User: The target is a colicin D immunity protein domain-containing protein from an unclassified Dehalobacter, possibly just one domain of it, and the binder is an antibody Fv.

Target: MSRDEIIAIFVGLLKKYIFEGVDRYEIVDELIEKIDINEIYSSDDFVISDCFYAIKHLTEDKYETSINELKYFLECFEGLREYNLEEKNNVITQK

Starting design: VH: EVQLVESGGGLVQPGGSLRLSCAASGFTFSRAAIHWVRQAPGKGLEWVASIVIKSGSTYYADSVKGRFTISADTSKNTAYLQMNSLRAEDTAVYYCARFDYLSTTKALDYWGQGTLVTVSS VL: DIQMTQSPSSLSASVGDRVTITCRASQSINSRLAWYQQKPGKAPKLLIYSASNLQSGVPSRFSGSRSGTDFTLTISSLQPEDFATYYCQQSYGLPWTFGQGTKVEIK

A model of the two together, with the target as the first chain:
Amino acid sequence: MSRDEIIAIFVGLLKKYIFEGVDRYEIVDELIEKIDINEIYSSDDFVISDCFYAIKHLTEDKYETSINELKYFLECFEGLREYNLEEKNNVITQK
Amino acid sequence: EVQLVESGGGLVQPGGSLRLSCAASGFTFSRAAIHWVRQAPGKGLEWVASIVIKSGSTYYADSVKGRFTISADTSKNTAYLQMNSLRAEDTAVYYCARFDYLSTTKALDYWGQGTLVTVSS
Amino acid sequence: DIQMTQSPSSLSASVGDRVTITCRASQSINSRLAWYQQKPGKAPKLLIYSASNLQSGVPSRFSGSRSGTDFTLTISSLQPEDFATYYCQQSYGLPWTFGQGTKVEIK
Repeated sequence: MSRDEIIAIFVGLLKKYIFEGVDRYEIVDELIEKIDINEIYSSDDFVISDCFYAIKHLTEDKYETSINELKYFLECFEGLREYNLEEKNNVITQK
Repeated sequence: EVQLVESGGGLVQPGGSLRLSCAASGFTFSRAAIHWVRQAPGKGLEWVASIVIKSGSTYYADSVKGRFTISADTSKNTAYLQMNSLRAEDTAVYYCARFDYLSTTKALDYWGQGTLVTVSS
Repeated sequence: DIQMTQSPSSLSASVGDRVTITCRASQSINSRLAWYQQKPGKAPKLLIYSASNLQSGVPSRFSGSRSGTDFTLTISSLQPEDFATYYCQQSYGLPWTFGQGTKVEIK
């Protein structure tokens, strides 16, 4: 599976959750169905693994991954922002 | 040939509304993002709003958030900017511009000629 | 927000002069920097993307360079059609921001 194909799946899931209100358990189910974690691990691009786990963690504890973090990823994948982990953490805490 | 044509500008009183159109041709509309950039008379350029056509994602400058709505009709290859609660500081030439977010260019490579919006009491 | 500071705000030059315009970002933006040319009554036109790449159809006398957060647009030999206002713009993060512009006038 190419990087562009993985990104297209992420964008679809992010939009479903952020804008369409699709239930977080359905989002994670679709993530796991469409993307093998071994393809994520073999990626040299940290933004891919960071986004995969951000989505997967929507169902992992008492708190969802914040909507600001998911919006940050969507902006990155749509070319409107360049990914940087330190900046992501700053944007999440400010918004 | 890539073309973007803005329309719908005009004179409006403060508090009024106006809808701008950006008709696109010569490229795959669904591959692009359309951005509105404005320029007040004698001033520089200010990014206003964006729509990523394929995803439908929309983004706004803080100065227009809640008042302006960007949208698109893919059957007409046209983007729109609905401007409500207009203020004098919204007076500007409004340009629409293309961003091919799937390319490595990462810039506004084609612009329309602009449409003037004047908000005057 | 990322501030883009251009200098100079204006300059006067003669045909044949080498012209240099600078733009400084308030933080790292990598190479997500574009240069536009705007003539009176016209829309901006893309000249340079990704800090140093020449857009198709733009004359080779235009060039761009980066040193850290400092970006430079150079016109190696100014031509009559180059009298215009020039803007830098970052695409590193929203809101996308422009420099205030540099007006290049005939001397």

Where do they meet?

Expert: The antibody covers the target's G79–E82 loop and nearby helical residues, including K15, E75, E78 and E87. All structures and binding effects here are predictions, not measurements. Numbering is sequential along each chain; antibody residues are marked heavy or light, and unmarked ones are the target's.

User: Heavy Y59 lies against E75 and L80, while light Y92 contacts E82 and hydrogen-bonds to it backbone to backbone. What happens with heavy Y59W and light Y92Q?

Expert: The variant ranks far worse than the start. It has no reliable modelled placement, so contacts cannot explain the drop or single out either substitution.

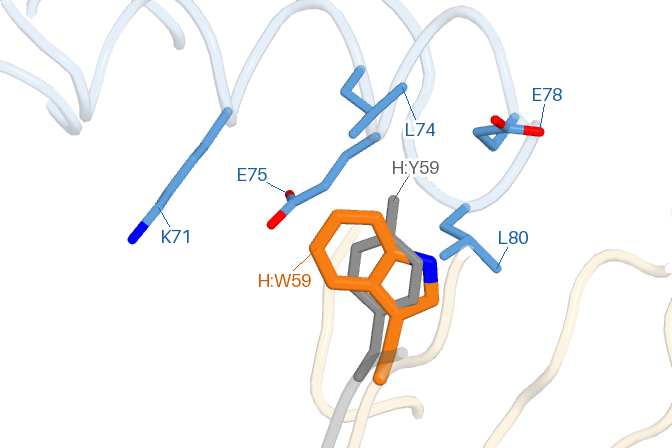
Heavy Y59W near E75, E78 and L80, with the old side chain gray, the new one orange and target residues blue. Each close-up shows one of several predicted models, with close polar atoms joined by dashes; the text follows the consensus of the predictions, so the two can differ.

User: Heavy V52 rests on E78, and light S91 grazes L80. What about heavy V52P with light S91D?

Expert: Predicted binding is greatly reduced, and the docking becomes uncertain. Proline might distort CDR-H2, or aspartate might be costly beside a nonpolar leucine.

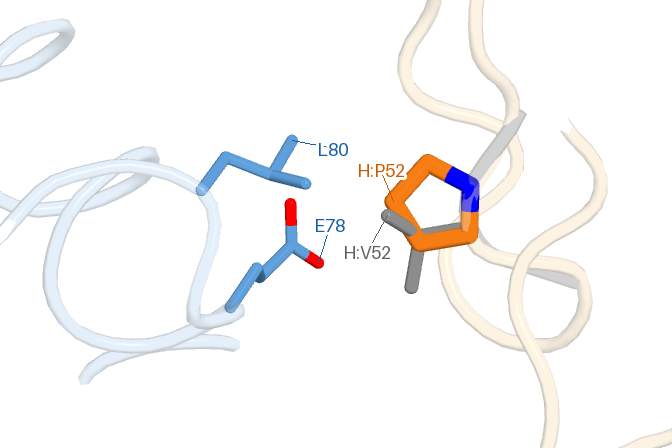
Heavy V52P laid onto the earlier design's pose, with E78 and L80.

User: Light R32 hydrogen-bonds to the G79 backbone, and light Y92 holds E82. How do light R32D and Y92F fare?

Expert: They rank far worse, with no dependable pose. Aspartate cannot donate arginine's hydrogen bond and brings negative charge to an acidic site, though the loss of the tyrosine hydroxyl could also matter.

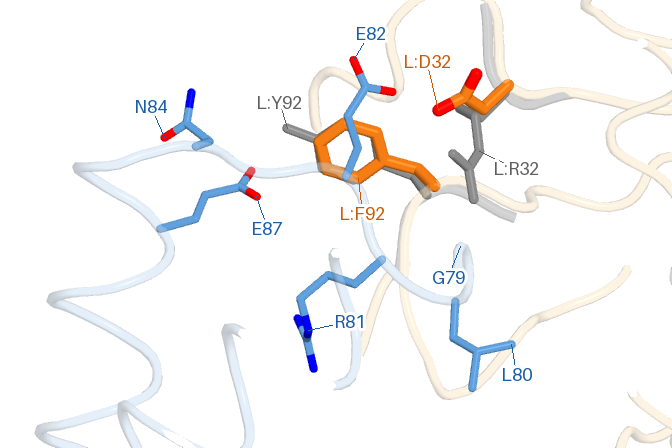
Light R32D and Y92F laid onto the earlier design's pose, with G79, E82 and E87.

User: Heavy Y101 leans on E78, and light L94 on E75 and L80. What do heavy Y101P and light L94I do?

Expert: Predicted binding is greatly improved, making this the best design so far. Heavy P101 only brushes E78 and G79. Light I94 keeps leucine's contacts, and its backbone now hydrogen-bonds to R81 and the L80 backbone. Proline may stiffen CDR-H3 while isoleucine seats CDR-L3 better, but their contributions cannot be separated.

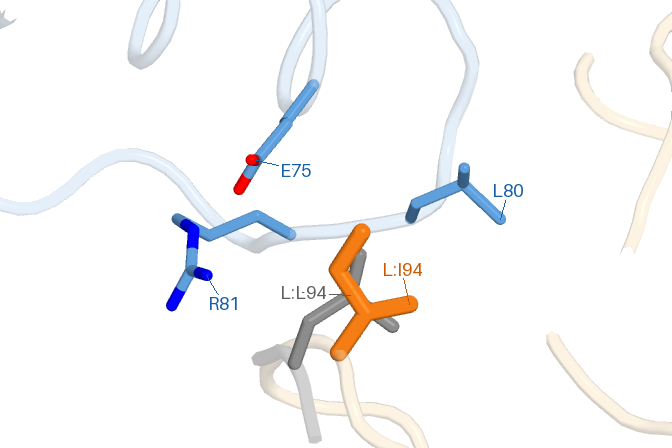
Light L94I with E75, L80 and R81.

User: Light Y92 now also touches and hydrogen-bonds to E87, besides holding E82. What about light Y92L alone?

Expert: It is computed to be strongly unfavorable, leaving no trustworthy pose. Leucine's side chain cannot hydrogen-bond, which probably suits these acidic neighbors poorly.

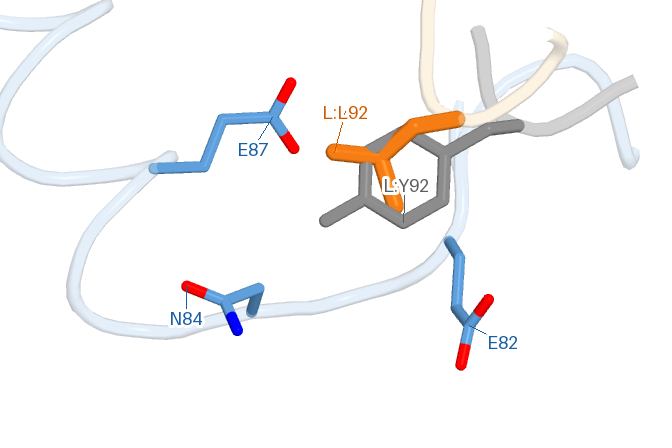
Light Y92L with E82, N84 and E87.

User: Heavy S57 hydrogen-bonds to E78; light W96 covers L80 and bonds to its backbone. And with heavy S57G and light W96Y?

Expert: The pair ranks worse. Glycine loses the E78 bond, while tyrosine keeps the backbone bond but not the packing on L80. Heavy V52 and F99 move against L80 and heavy Y59 bonds to E78, but heavy F99 and light R32 release G79. The rearrangement apparently falls short of compensating.

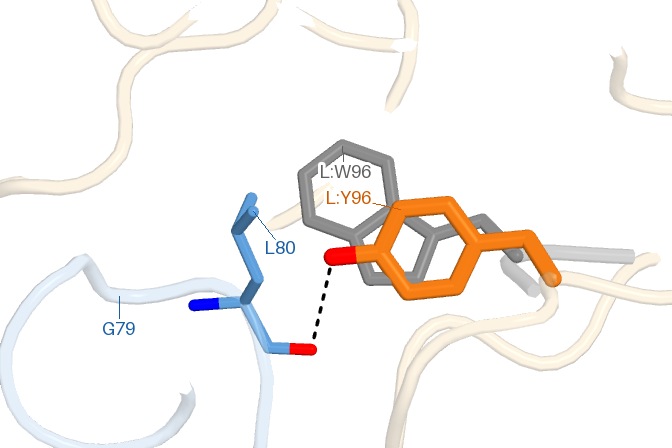
Light W96Y with G79 and L80.

User: Light N30 touches and hydrogen-bonds to E82. How does light N30P compare?

Expert: Predicted binding is reduced. Proline makes no lasting target contact, so losing the amide's bond to the carboxylate is the likely cost.

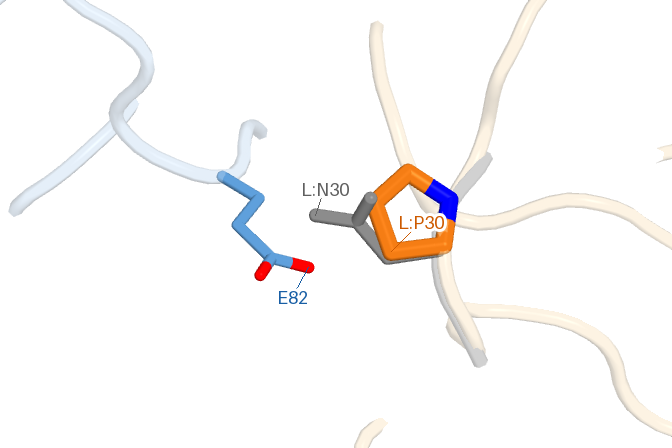
Light N30P with E82.

User: Light G93 skims L80 and R81. What does light G93R change?

Expert: Predicted binding is essentially unchanged, and glycine stays. Arginine forms a salt bridge with E87 but lies against the like-charged R81, and light I94 loses its bond to R81. These effects may cancel.

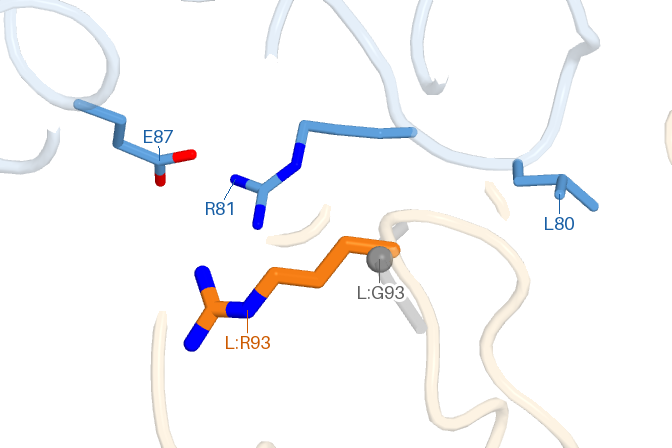
Light G93R with L80, R81 and E87.

User: Heavy Y59 now contacts E75, E78 and L80, and light Y92 engages E82 and E87. What about heavy Y59W with light Y92W?

Expert: This ranks worse. Heavy W59 keeps those contacts; light W92 keeps its hydrogen bonds but leans on N84 instead of E87. Light R32 gains a salt bridge with E82, yet it and heavy F99 leave G79, and light N30 loses its E82 bond. The larger rings may disturb their neighbors.

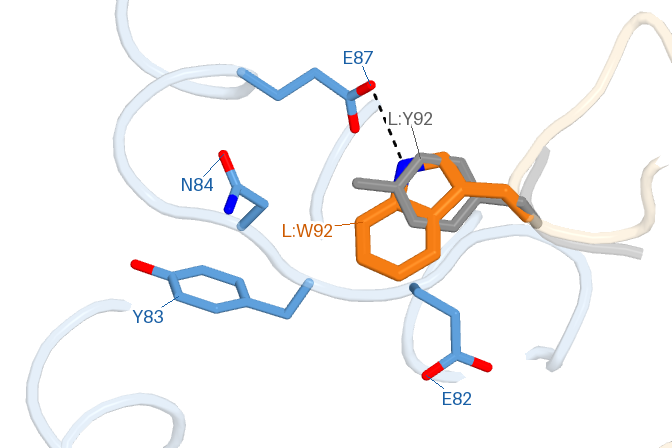
Light Y92W with E82, N84 and E87.

User: What if light R32N and Y92L replace the residues bonding to G79 and to E82 and E87, respectively?

Expert: Predicted binding is sharply reduced, and the model cannot place the antibody with confidence. Light Y92L does that alone, so little can be concluded about light R32N.

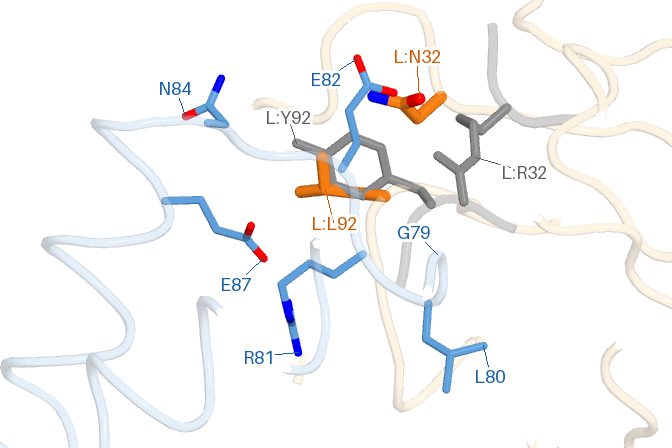
Light R32N and Y92L with G79, E82 and E87.

User: Heavy H35 just reaches L80, and light Y92 still engages E82 and E87. How about heavy H35F with light Y92N?

Expert: The variant ranks better and becomes the best design so far. Heavy F35 and F99 settle against L80. Light N92 contacts R81 and hydrogen-bonds to E87 and the E82 backbone, while light R32 also meets R81. Light G93 takes over the L80 backbone bond from light I94, which also releases R81, and heavy Y59 stops resting on E78. Either closer packing or the compact amide could be responsible.

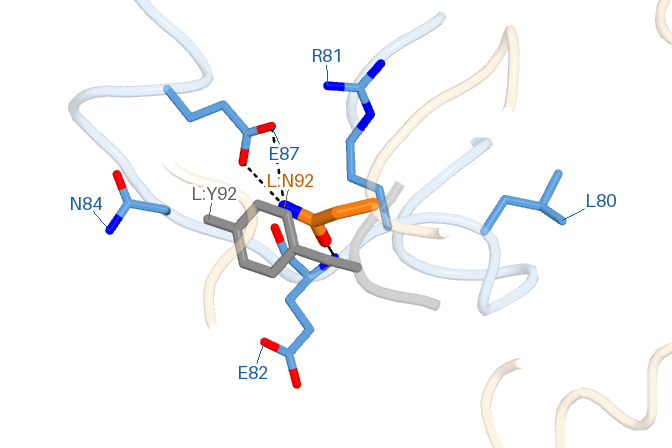
Light Y92N with R81, E82 and E87.

User: Heavy F35 sits against L80. What does reverting it with heavy F35H do?

Expert: It ranks about the same, so phenylalanine stays. Histidine hardly contacts L80, suggesting that this packing adds little and that light Y92N supplies most of the preceding gain.

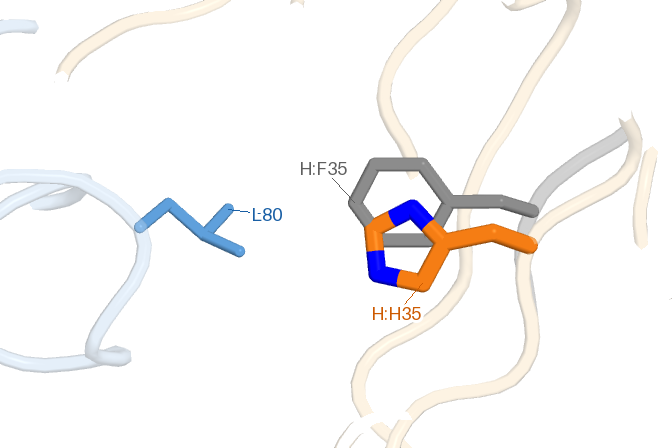
Heavy F35H with L80.

User: Heavy V52 still rests on E78. What about heavy V52A?

Expert: That is computed to be strongly unfavorable. Alanine still touches E78, so the contacts do not explain it. Valine's branched side chain may fill space or support CDR-H2.

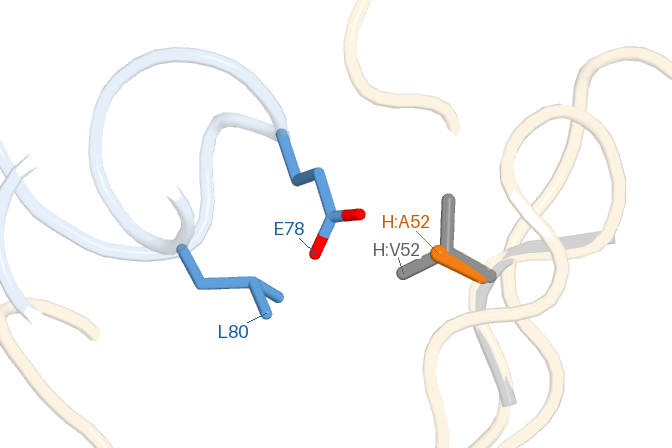
Heavy V52A with E78 and L80.

User: Heavy Y59 now hydrogen-bonds to E78 and lies against L80. How does heavy Y59M fare?

Expert: Predicted binding is reduced. Methionine retains the L80 contact but loses the E78 bond, suggesting that tyrosine is useful for offering both a ring and a hydroxyl.

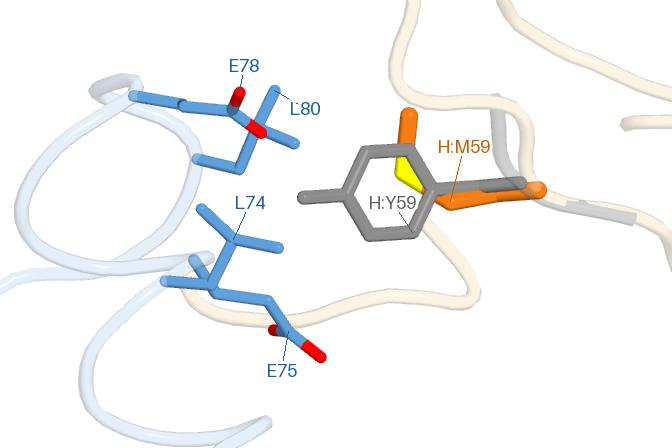
Heavy Y59M with E75, E78 and L80.

User: Heavy S55 hydrogen-bonds to E78 and, through its backbone, to K15. What happens with heavy S55V?

Expert: Predicted binding is improved, and this is now the best design so far. Valine gives up the E78 bond, keeps the K15 bond and nestles among V11, K15 and E78, while heavy S57 gains contact with F19. Covering V11 and the hydrocarbon stems of the charged residues probably outweighs the lost bond.

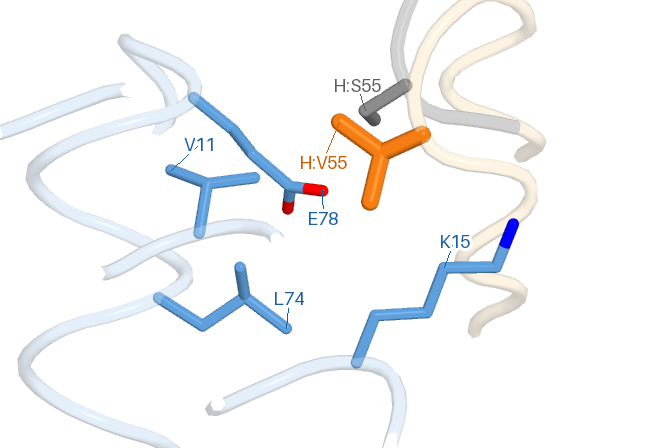
Heavy S55V with V11, K15 and E78.

User: Heavy A33 has no persistent target contact; light N92 touches R81 and bonds to the E82 backbone. What about heavy A33S with light N92Y?

Expert: They rank worse. Serine also stays clear of the target, and tyrosine resumes its contacts with E82 and E87. Heavy V55 shifts toward L74, losing V11, E78 and its K15 bond. The result fits a preference for light N92, although serine could contribute indirectly.

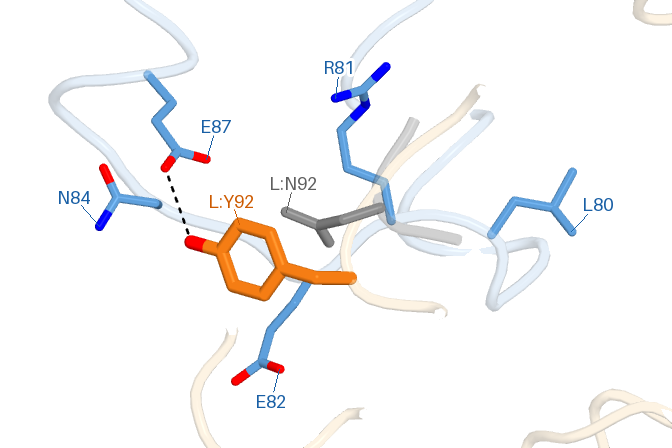
Light N92Y with R81, E82 and E87.

User: Heavy V55 sits among V11, K15 and E78, and light N92 holds R81 and E82. And heavy V55S with light N92L?

Expert: Predicted binding is greatly reduced. Serine trades valine's packing for the E78 bond, and heavy S57 leaves F19. Leucine contacts E82 with a backbone-to-backbone bond, but it and light R32 lose R81. Light G93 loses its L80 bond, while light I94 regains one to R81. Both substitutions probably hurt, given the earlier results at these positions.

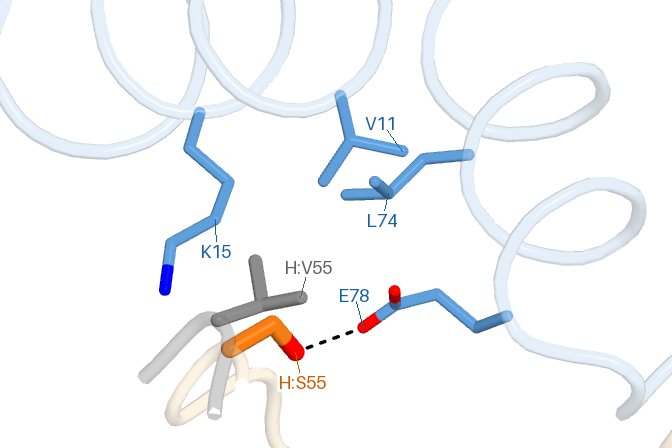
Heavy V55S with V11, K15 and E78.

User: Heavy S57 touches F19 and bonds to E78; light I94 contacts E75 and L80, with a backbone bond to E75. What about heavy S57Q with light I94V?

Expert: The variant ranks far worse, and its placement is uncertain. Glutamine may be too long or valine too short, but neither is tested alone.

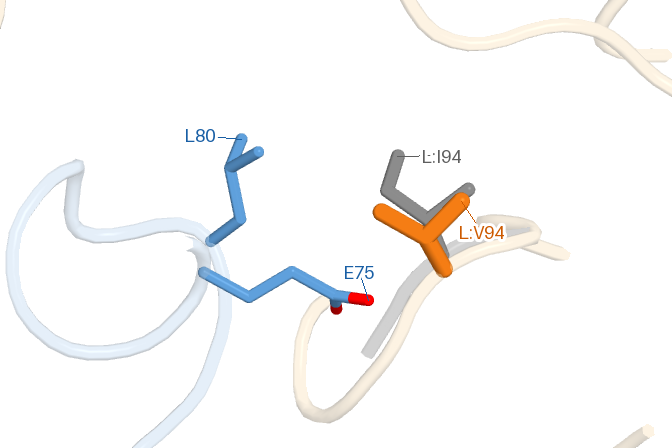
Light I94V laid onto the earlier design's pose, with E75 and L80.

User: Which design is best overall?

Expert: The one carrying heavy H35F, S55V and Y101P with light Y92N and L94I. It ranks far better than the start, with moderate confidence in its predicted interface.

Final design: VH: EVQLVESGGGLVQPGGSLRLSCAASGFTFSRAAIFWVRQAPGKGLEWVASIVIKVGSTYYADSVKGRFTISADTSKNTAYLQMNSLRAEDTAVYYCARFDPLSTTKALDYWGQGTLVTVSS VL: DIQMTQSPSSLSASVGDRVTITCRASQSINSRLAWYQQKPGKAPKLLIYSASNLQSGVPSRFSGSRSGTDFTLTISSLQPEDFATYYCQQSNGIPWTFGQGTKVEIK

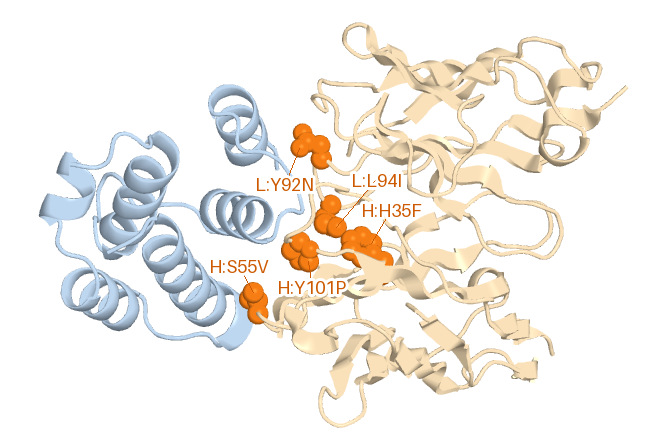
The whole final complex, with the target pale blue, the binder pale orange and side chains that differ from the start as orange spheres.

User: What does this target want from a binder?

Expert: The predictions favor nonpolar cover for L80, here from light I94 and W96 and heavy Y59 and F99, with hydrogen bonds to the G79–E82 backbone from light R32, N92, G93 and W96. Heavy position 35 accepts histidine or phenylalanine. Light I94 and heavy P101 are supported only as a pair.

The acidic side chains suit hydrogen-bond donors: heavy S57 and Y59 for E78, and light N30 for E82. Valine is favored at heavy 52, beside E78, and at heavy 55, beside V11 and K15. Light 92 does best with a compact, polar asparagine.

The predictions argue against leucine at light 92, shrinking heavy V52, and removing the donors at light 30 or heavy 59. Arginine at light 93, next to R81, brings no predicted gain despite its salt bridge.